The target was a polyketide cyclase from Streptomycetaceae.

Target sequence: MQWKTRIGVAASPDALWKVVAEVERWPEFIATMRRVEPLDDRELGPGSLVLIAQPRMPVLRWRITEWTPGRSFTWQSTSAGVTTTATHAVAPADGGSALTLGVGQTGFLAPLVGLLTGRQTRRYVEIEAMSTKSRAEESA

Starting antibody Fv, numbered sequentially along each chain: VH: EVQLLESGGGLVQPGGSLRLSCAASGFLVDIILMNWVRQAPGKGLEWVSSILTLIGRTYYADSVKGRFTISRDNSKNTLYLQMNSLRAEDTAVYYCAGLPLLENYYVWGQGTTVTVSS VL: DIQMTQSPSSLSASVGDRVTITCRSSQRDYADVNWYQQKPGKAPKLLIFVTPNRASGVPSRFRGSGSETDFTLTISGLQPEDSATYYCQQQLSPELTFGGGTKVEIK

The predicted pose of the binder on its target:
Amino acid sequence: MQWKTRIGVAASPDALWKVVAEVERWPEFIATMRRVEPLDDRELGPGSLVLIAQPRMPVLRWRITEWTPGRSFTWQSTSAGVTTTATHAVAPADGGSALTLGVGQTGFLAPLVGLLTGRQTRRYVEIEAMSTKSRAEESA
Amino acid sequence: EVQLLESGGGLVQPGGSLRLSCAASGFLVDIILMNWVRQAPGKGLEWVSSILTLIGRTYYADSVKGRFTISRDNSKNTLYLQMNSLRAEDTAVYYCAGLPLLENYYVWGQGTTVTVSS
Amino acid sequence: DIQMTQSPSSLSASVGDRVTITCRSSQRDYADVNWYQQKPGKAPKLLIFVTPNRASGVPSRFRGSGSETDFTLTISGLQPEDSATYYCQQQLSPELTFGGGTKVEIK
């Protein structure tokens, strides 16, 4: 299953990207992020591993599959019959920039997990988007 | 804490039948996938069968297809494995293992022994 | 079919030694791995989940790592009670996939 949201942000694309890319700081302003912990002693890029804990969700280990500074990154987590892919994109737009967040799930358990948790997943992505917008606009 | 408890093992002749049960005791949890796993004497762990508990979809190892049936009793939160046409190579300790919705690891029972011998 | 190749099949080591057990997946699926400890006559006991995470009550001498196809379980400072068989496990398809096991014995 796949779901996506796009919102406008009153900050430059560079300012928005800075908020998006500093993932270890997300718990400071995203209420649904209890822990975001890079597992490697290096700058984030393809192959980087990040451990994320969220309320009422399994602890997941995410691997960056795509990292395009100033524009986008993608990461995946595969466990227990589900692969979850989350996408993060920043673009110029009227009034500053736009943030696009997407989530998709595959695997033999994905239909069932999506049915049981899809509403919560959608809500968490919306909270992430709005919180990221607010943080970026505070520095504008 | 949830515990799983298997029962129904025993000695049976080749060609015979046996029904195993796996019951949850203690705190109720949302288990979305239940598995039967077996271990022959001196051997490793071998997957036997799985069921998606909410929709009833079932899966079987090739070695047991057509002979074993996994099922669930919704009213008792109990998992079953009906084993027909038993063979000597089905001799093993049988475990149930359940995957809770909110975890990435399985809750295991203690096992029940099945011996198929003449 | 996904295969998990575990090595060595057995090892013998002294108390205090560092031992390493490896598990290789036949597919580049990037799935995380669980590790179990099993003593004779007992059910498997969860040791490590989602590759680096220790289960509740597991001593810090047990450490899981790896990614892609290669995963390791390391025991730093082997203790007598660590004598057991260890299994890696993952599930990408309805089949629950296990490595062949590693029997650890104390000299």
């Amino acid at each position: 299953m796949q779901w996506k949201t796009r919102i406008g942000v009153a900050a430059s694309p560079d300012a928005l990207w800075k908020v998006v890319a500093e993932v270890e700081r997300w718990p400071e302003f995203i209420a649904t992020m209890r822990r975001v912990e890079p597992l490697d002693d290096r700058e984030l890029g393809p192959g980087s591993l990040v451990l994320i804990a969220q309320p009422r969700m399994p602890v997941l280990r995410w691997r960056i599959t795509e990292w395009t500074p100033g524009r986008s990154f993608t990461w995946q987590s595969t466990s227990a019959g589900v692969t979850t892919t989350a996408t993060h994109a920043v673009a110029p737009a009227d009034g500053g920039s736009a943030l696009t967040l997407g989530v998709g799930q595959t695997g033999f358990l994905a239909p069932l997990v999506g049915l049981l948790t899809g509403r919560q997943t959608r809500r968490y992505v919306e909270i992430e988007a709005m919180s990221t917008k607010s943080r970026a606009e505070e520095s504008a | 804490e949830v515990q799983l408890l298997e029962s129904g093992g025993g000695l049976v002749q080749p060609g015979g039948s046996l029904r195993l049960s796996c019951a949850a005791s203690g705190f109720l949890v949302d288990i979305i996938l239940m598995n039967w796993v077996r271990q022959a004497p001196g051997k490793g762990l071998e997957w036997v069968s799985s069921i998606l508990t909410l929709i009833g979809r079932t899966y079987y190892a090739d070695s047991v297809k057509g002979r074993f049936t996994i099922s669930r009793d919704n009213s008792k939160n109990t998992l079953y494995l009906q084993m027909n046409s038993l063979r000597a190579e089905d001799t093993a300790v049988y475990y149930c293992a359940g995957l809770p919705l909110l975890e990435n690891y399985y809750v295991w029972g203690q096992g029940t022994t099945v011996t198929v011998s003449s | 079919d996904i295969q998990m190749t575990q090595s060595p099949s057995s090892l013998s080591a002294s108390v205090g030694d560092r031992v390493t057990i490896t598990c290789r997946s036949s597919q580049r699926d990037y799935a995380d791995v669980n590790w179990y400890q099993q003593k004779p006559g007992k059910a498997p006991k969860l040791l490590i989940f989602v590759t680096p995470n220790r289960a509740s009550g597991v001593p810090s001498r047990f450490r899981g790592s790896g990614s892609e196809t290669d995963f390791t379980l390391t025991i730093s400072g082997l203790q007598p009670e660590d004598s057991a068989t260890y299994y890696c496990q993952q599930q990408l398809s309805p089949e629950l996939t296990f490595g062949g096991g590693t029997k650890v014995e104390i000299k």

All structures and binding effects described here were computed, and none was measured.

## Candidate 1: light-chain P94E

In the starting design, which served as the first lead, light-chain Pro94 of CDR-L3 rested against the target's Phe108. Predicted binding by the P94E variant fell far below that of the lead. No reliable pose emerged, perhaps because a longer, charged side chain fitted poorly beside the aromatic ring.

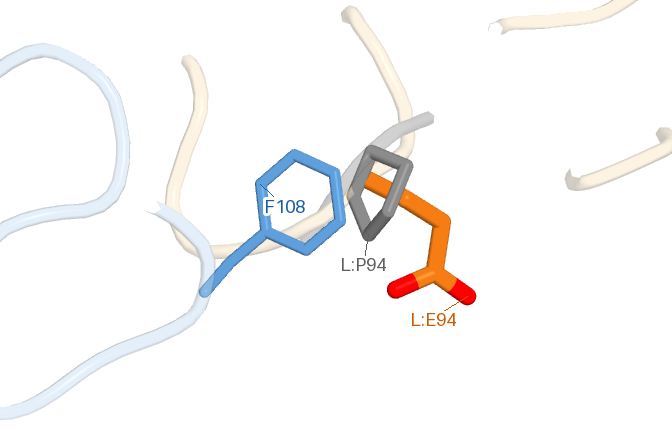
Light-chain P94E beside the target's Phe108, with the old side chain gray, the new one orange and target residues blue. The close-ups each come from a single predicted structure, whose polar contacts are dashed; the text goes by what most predictions agree on, which may be fewer bonds.

## Candidate 2: light-chain Q91G

The Q91G mutation removed a CDR-L3 side chain that lay against the target's Phe108, at a position hydrogen-bonded backbone to backbone with target Gly81. Introduced into this binder, it impaired modelled binding. Glycine kept the bond but lost the packing, and light-chain Asp32 lost its backbone bond to target Thr78. New contacts with target Arg56, Val59 and Leu60 apparently did not compensate.

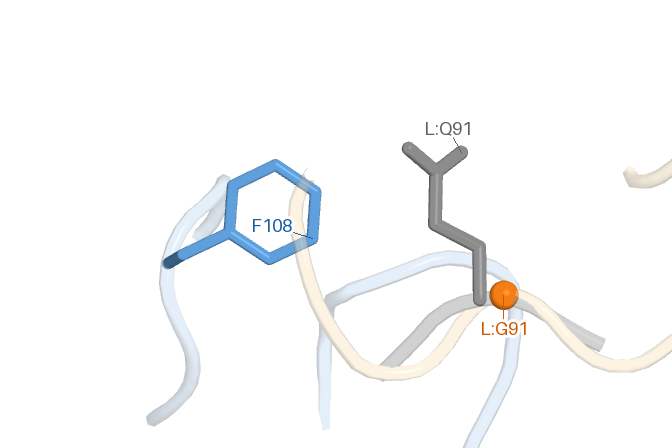
Light-chain Q91G near the target's Phe108.

## Candidate 3: light-chain P94Y

P94Y placed an aromatic ring where light-chain Pro94 met the target's Phe108. The variant's computed affinity was far lower than that of the current lead, and its pose could not be assigned with confidence. Aromatic rings can stack favorably, but this site probably lacked room for tyrosine.

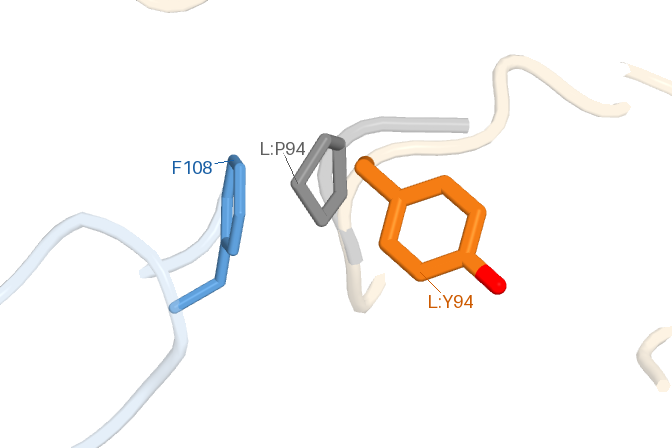
Light-chain P94Y next to the target's Phe108.

## Candidate 4: heavy-chain L33A

Heavy-chain Leu33 of CDR-H1 packed against the target's Phe108 and Leu109, where a loop meets a helix. Shortening it through L33A was expected to weaken the complex. Alanine only grazed Leu109, and other contacts with target Leu112 and Thr78 disappeared, although light-chain Tyr30 gained hydrogen bonds to target Arg61. Leucine's bulk was likely needed to cover this hydrophobic patch.

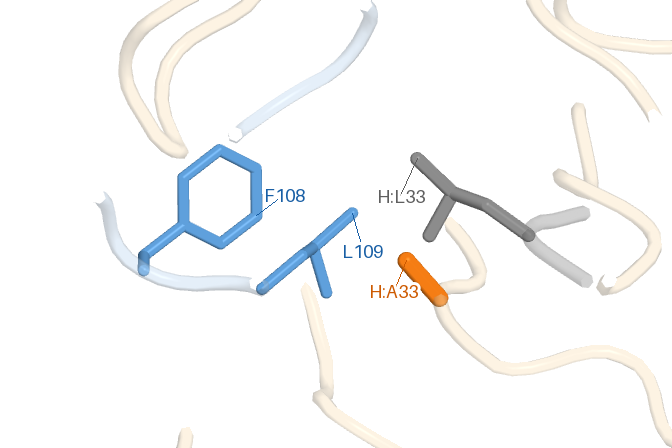
Heavy-chain L33A with the target's Phe108 and Leu109.

## Candidate 5: light-chain A31D

A31D put an acid in CDR-L1, where light-chain Ala31 touched the target's Thr78. In the predictions, the mutant offered neither advantage nor penalty, and it was not retained. Aspartate formed salt bridges with target Arg61 and Arg63 and a backbone hydrogen bond to Arg61. However, light-chain Tyr30 left Arg63 and light-chain Asp32 lost its bond to Thr78, so gains and losses may have cancelled.

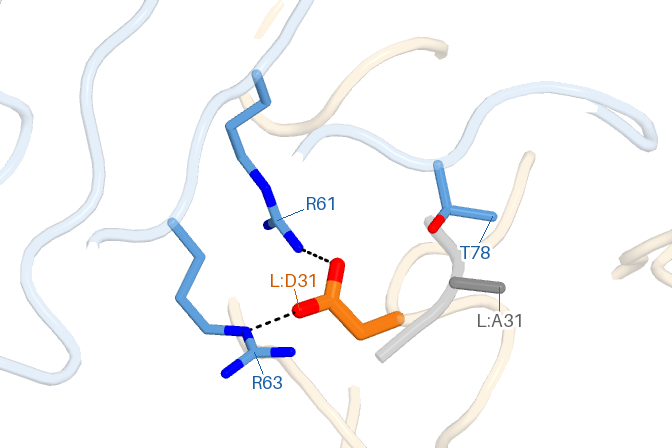
Light-chain A31D among the target's Arg61, Arg63 and Thr78.

## Candidate 6: heavy-chain L99I

Heavy-chain Leu99 of CDR-H3 made only faint contact with the target's Ala80 and Leu109. As a result of L99I, predicted affinity declined. Isoleucine held no persistent contact with the target. Its branching closer to the backbone may have reduced its reach or disturbed the loop, though such faint contacts explained little.

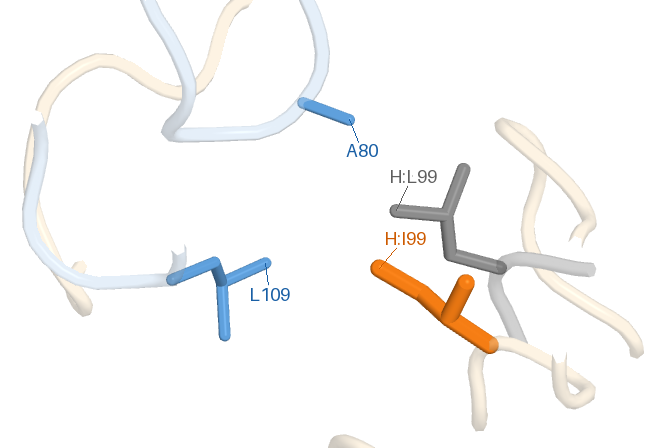
Heavy-chain L99I near the target's Ala80 and Leu109.

## Candidate 7: light-chain N53L

Light-chain Asn53, in CDR-L2, had no lasting contact with the target. Predicted binding by the N53L variant surpassed that of the current lead, which it replaced. Leucine settled against target Leu51 and Val59, and light-chain Val50 gained contact with target Arg61, while heavy-chain Leu52 left target Leu112. Exchanging an idle amide for a nonpolar side chain probably buried additional hydrophobic surface.

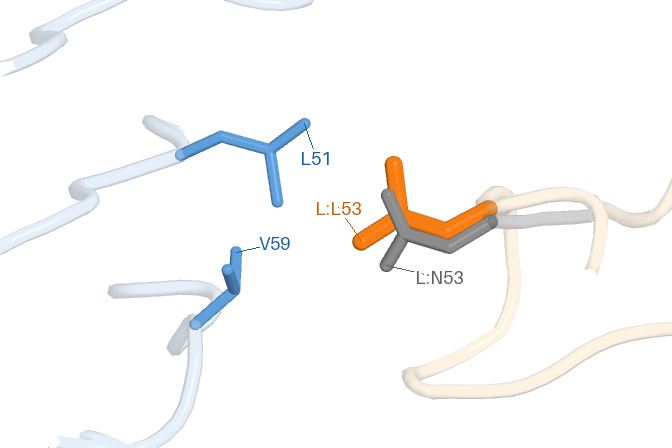
Light-chain N53L with the target's Leu51 and Val59.

## Candidate 8: light-chain P94S

P94S substituted a small polar residue for the light-chain proline adjoining the target's Phe108. In the new lead, it had essentially no effect on modelled binding and was not kept. Serine maintained the contact, and heavy-chain Tyr59 also reached Phe108. Small size therefore appeared to matter more than proline's ring.

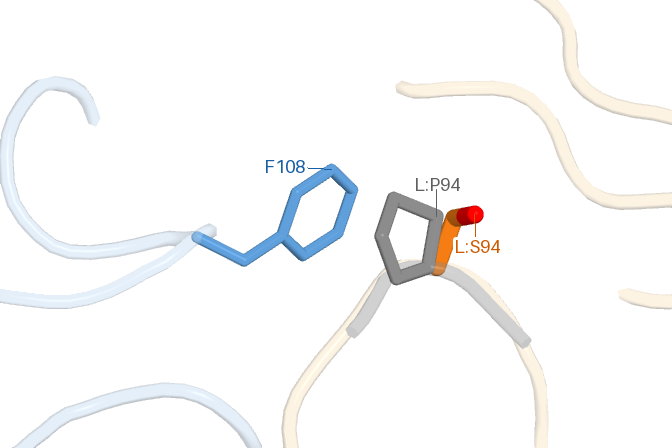
Light-chain P94S beside the target's Phe108.

## Candidate 9: heavy-chain I55M and N104S

I55M altered a heavy-chain CDR-H2 residue that brushed the target's Leu112. N104S altered a CDR-H3 residue that packed against target Pro58 and hydrogen-bonded to the backbone of target Val59. The double mutant's computed affinity was about the same as that of the current lead, which stayed in place. Methionine engaged Leu112 more fully, whereas serine kept the hydrogen bond but lost Pro58. The effects may have offset each other, or both been small.

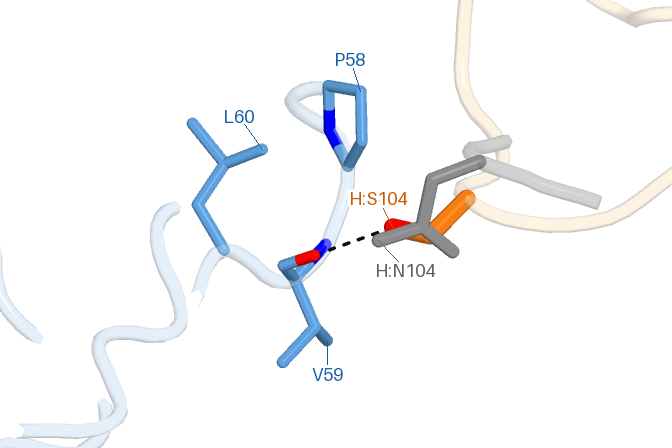
Heavy-chain N104S near the target's Pro58, Val59 and Leu60.

## Candidate 10: light-chain P94I

P94I brought a branched hydrophobic residue to the light-chain proline's place against the target's Phe108. It was expected to weaken the complex greatly. Isoleucine still touched Phe108, but heavy-chain Leu52 no longer did. Taken with glutamate, tyrosine and serine, this suggested a tight site that rejected larger side chains whatever their polarity.

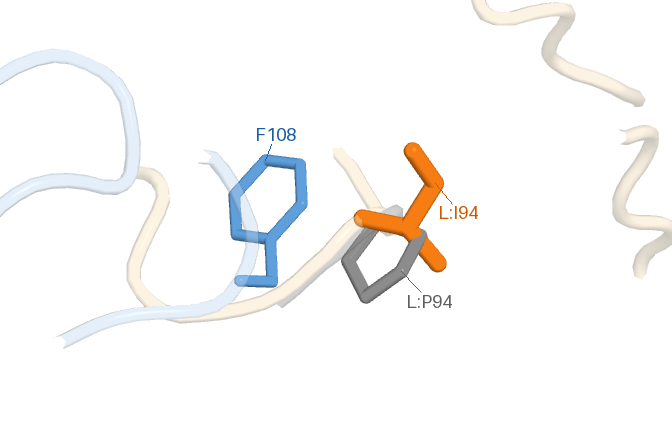
Light-chain P94I against the target's Phe108.

## Candidate 11: heavy-chain N104F and light-chain Q91S

Heavy-chain N104F replaced the asparagine contacting the target's Pro58 and Val59, while light-chain Q91S shortened the glutamine contacting target Gly81 and Phe108. Computationally, the mutant looked like a large step backward, and it yielded no dependable pose. Phenylalanine may have crowded the target loop, and serine may have lost packing as glycine had, but their contributions could not be separated.

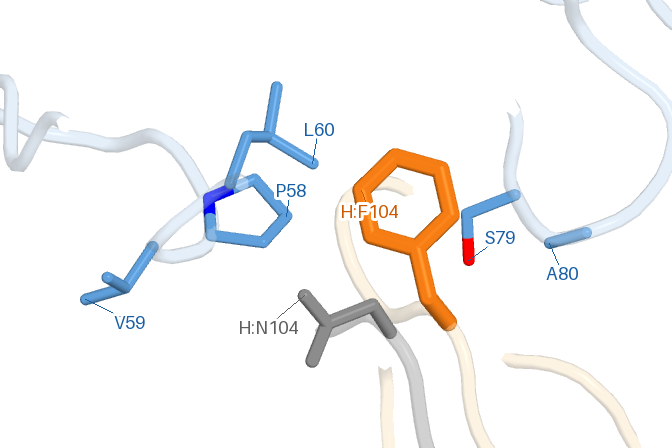
Heavy-chain N104F near the target's Pro58, Val59, Leu60, Ser79 and Ala80.

## Candidate 12: light-chain Q91L and L92Y

Q91L and L92Y changed adjacent light-chain residues in CDR-L3. Gln91 engaged the target's Gly81 and Phe108, and Leu92 lightly touched both, along with target Thr78. With these mutations, predicted affinity dropped sharply. No trustworthy pose remained to explain why, although altered shape and added bulk could have disrupted the close backbone approach to Gly81.

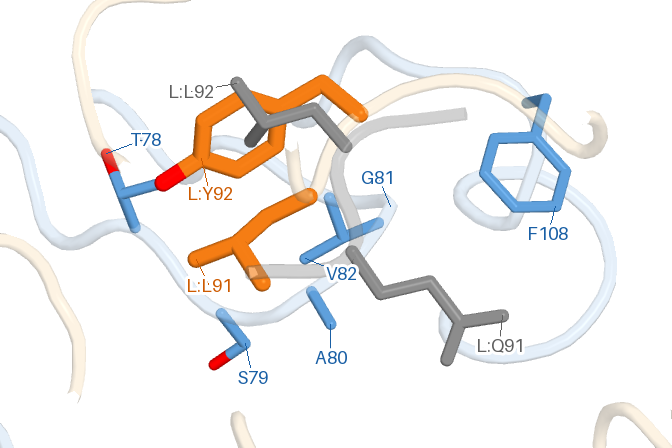
Light-chain Q91L and L92Y near the target's Thr78 to Val82 and Phe108.

## Candidate 13: heavy-chain L101F and light-chain L53N

Heavy-chain L101F enlarged a CDR-H3 leucine lying against the target's helical Leu116 and Thr117. Light-chain L53N restored asparagine beside target Leu51 and Val59. Predicted binding trailed that of the current lead by a wide margin. Phenylalanine retained both helix contacts, asparagine barely reached its neighbors, and heavy-chain Leu52 shifted from target Phe108 and Leu109 to Leu112. Undoing N53L probably contributed, leaving the effect of phenylalanine uncertain.

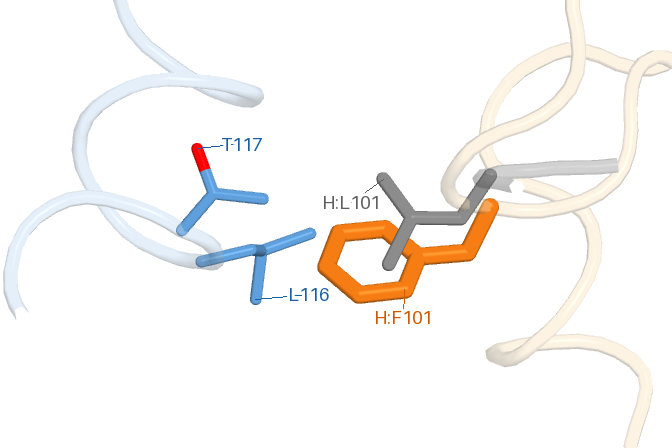
Heavy-chain L101F against the target's Leu116 and Thr117.

## Candidate 14: heavy-chain P100L

Heavy-chain Pro100 sat in CDR-H3 without any sustained target contact. When introduced, P100L improved modelled binding, and the variant became the current lead. Leucine made no sustained contact either. Light-chain Val50 gained target Leu60, while heavy-chain Leu101 lost target Thr117 and heavy-chain Asn104 lost its bond to target Val59. These changes did not explain the gain, though removing proline may have let the loop relax.

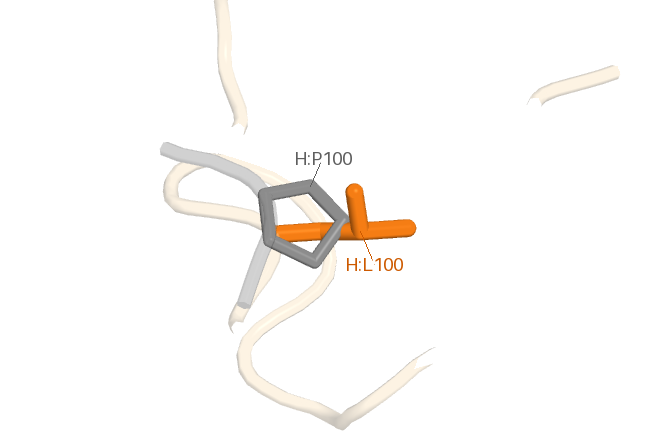
Heavy-chain P100L, with no target residue close enough to be drawn.

## Candidate 15: light-chain Y30N and S93D

Light-chain Y30N replaced a CDR-L1 tyrosine resting on the target's Arg63, and S93D changed a CDR-L3 serine that skimmed target Phe108. Computed affinity was higher than that of the current lead, and both mutations were carried forward.

Asn30 kept the Arg63 contact and hydrogen-bonded to target Arg61 through both backbone and side chain, while Asp93 remained peripheral. Light-chain Ala31 and Thr51 also gained bonds to Arg61, and light-chain Asp29 to target Thr78, although some packing was lost, including that of light-chain Leu53 on target Leu51. The richer polar network plausibly accounted for the gain, but neither mutation was tested alone.

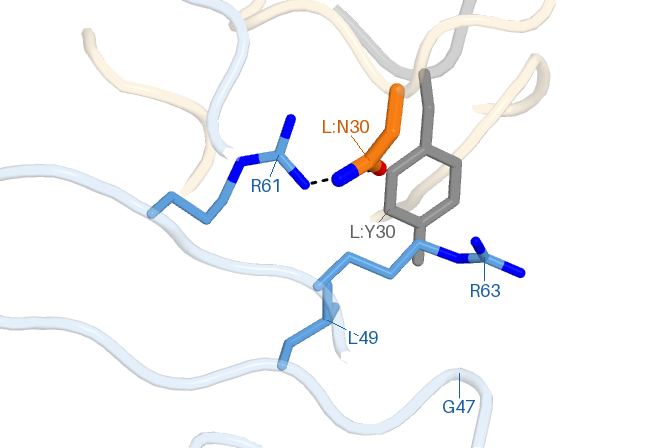
Light-chain Y30N with the target's Gly47, Leu49, Arg61 and Arg63.

## Candidate 16: light-chain D32H and V50D

Light-chain D32H removed an aspartate that formed a salt bridge with the target's Arg61, bonded to the backbone of target Thr78 and touched target Ser79. V50D placed an acid where light-chain Val50 packed against Arg61. Together, they were expected to weaken the complex severely. Asp50 took over the salt bridge, but His32 only packed against target Ser79 and Ala80, and the backbone bonds from light-chain residues 29, 30 and 32 vanished. A relocated charge apparently could not replace that network.

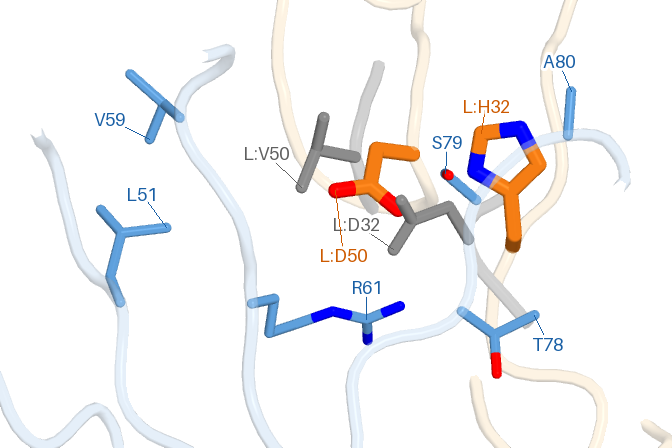
Light-chain D32H and V50D among the target's Leu51, Val59, Arg61, Thr78, Ser79 and Ala80.

## Candidate 17: heavy-chain I32N

I32N made heavy-chain Ile32 polar, at a CDR-H1 position that lightly touched the target's Leu109, Leu112, Val113 and Leu116. The mutant looked like a major setback in the predictions and was discarded. Asparagine had no stable target contact. Heavy-chain Leu101 gained target Leu112, but contacts with target Ala80, Thr78 and Arg61 were lost elsewhere. Isoleucine's light contacts along the hydrophobic helix may collectively have helped position the binder.

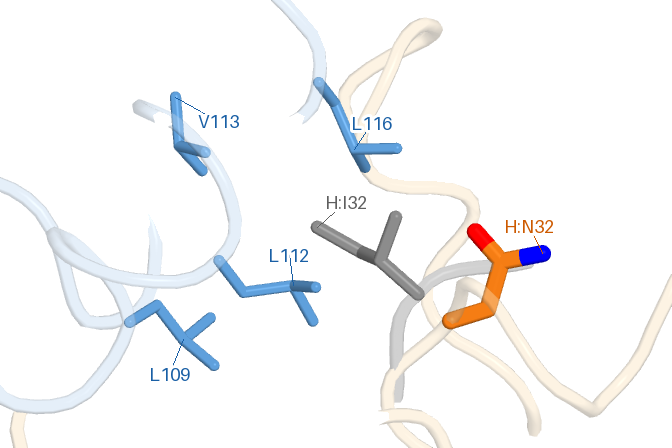
Heavy-chain I32N facing the target's Leu109, Leu112, Val113 and Leu116.

## The final design and the target's preferences

Candidate 15 was the best design overall, combining heavy-chain P100L with light-chain Y30N, N53L and S93D. It was predicted to bind far better than the starting design, and its interface was modelled with confidence.

Final sequence: VH: EVQLLESGGGLVQPGGSLRLSCAASGFLVDIILMNWVRQAPGKGLEWVSSILTLIGRTYYADSVKGRFTISRDNSKNTLYLQMNSLRAEDTAVYYCAGLLLLENYYVWGQGTTVTVSS VL: DIQMTQSPSSLSASVGDRVTITCRSSQRDNADVNWYQQKPGKAPKLLIFVTPLRASGVPSRFRGSGSETDFTLTISGLQPEDSATYYCQQQLDPELTFGGGTKVEIK

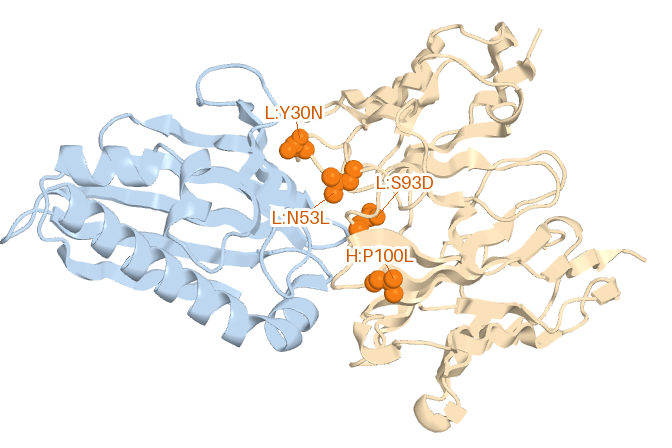
The final complex, with the target pale blue, the binder pale orange and side chains that differ from the start shown as orange spheres.

The predictions favored nonpolar coverage of the target's Phe108 and the helix from Leu109 to Leu116, supplied by heavy-chain Ile32, Leu33, Leu52, Leu54, Tyr59 and Leu101. Beside Phe108, they favored glutamine at light-chain position 91 and a small residue, proline or serine, at 94. Leucine was preferred at light-chain position 53, facing target Val59, and at heavy-chain positions 99 and 100, the latter without direct contact.

The target's Arg61, Arg63 and Thr78 were best matched by a hydrogen-bonding CDR-L1 containing light-chain Asn30 and Asp32, with light-chain Thr51 and Glu68 also engaging the arginines. Additional salt bridges brought no predicted benefit when they came at the expense of backbone bonds. The predictions argued against disturbing that network, enlarging light-chain residue 94, replacing light-chain Gln91, and making the heavy-chain residues over the hydrophobic patch smaller or polar.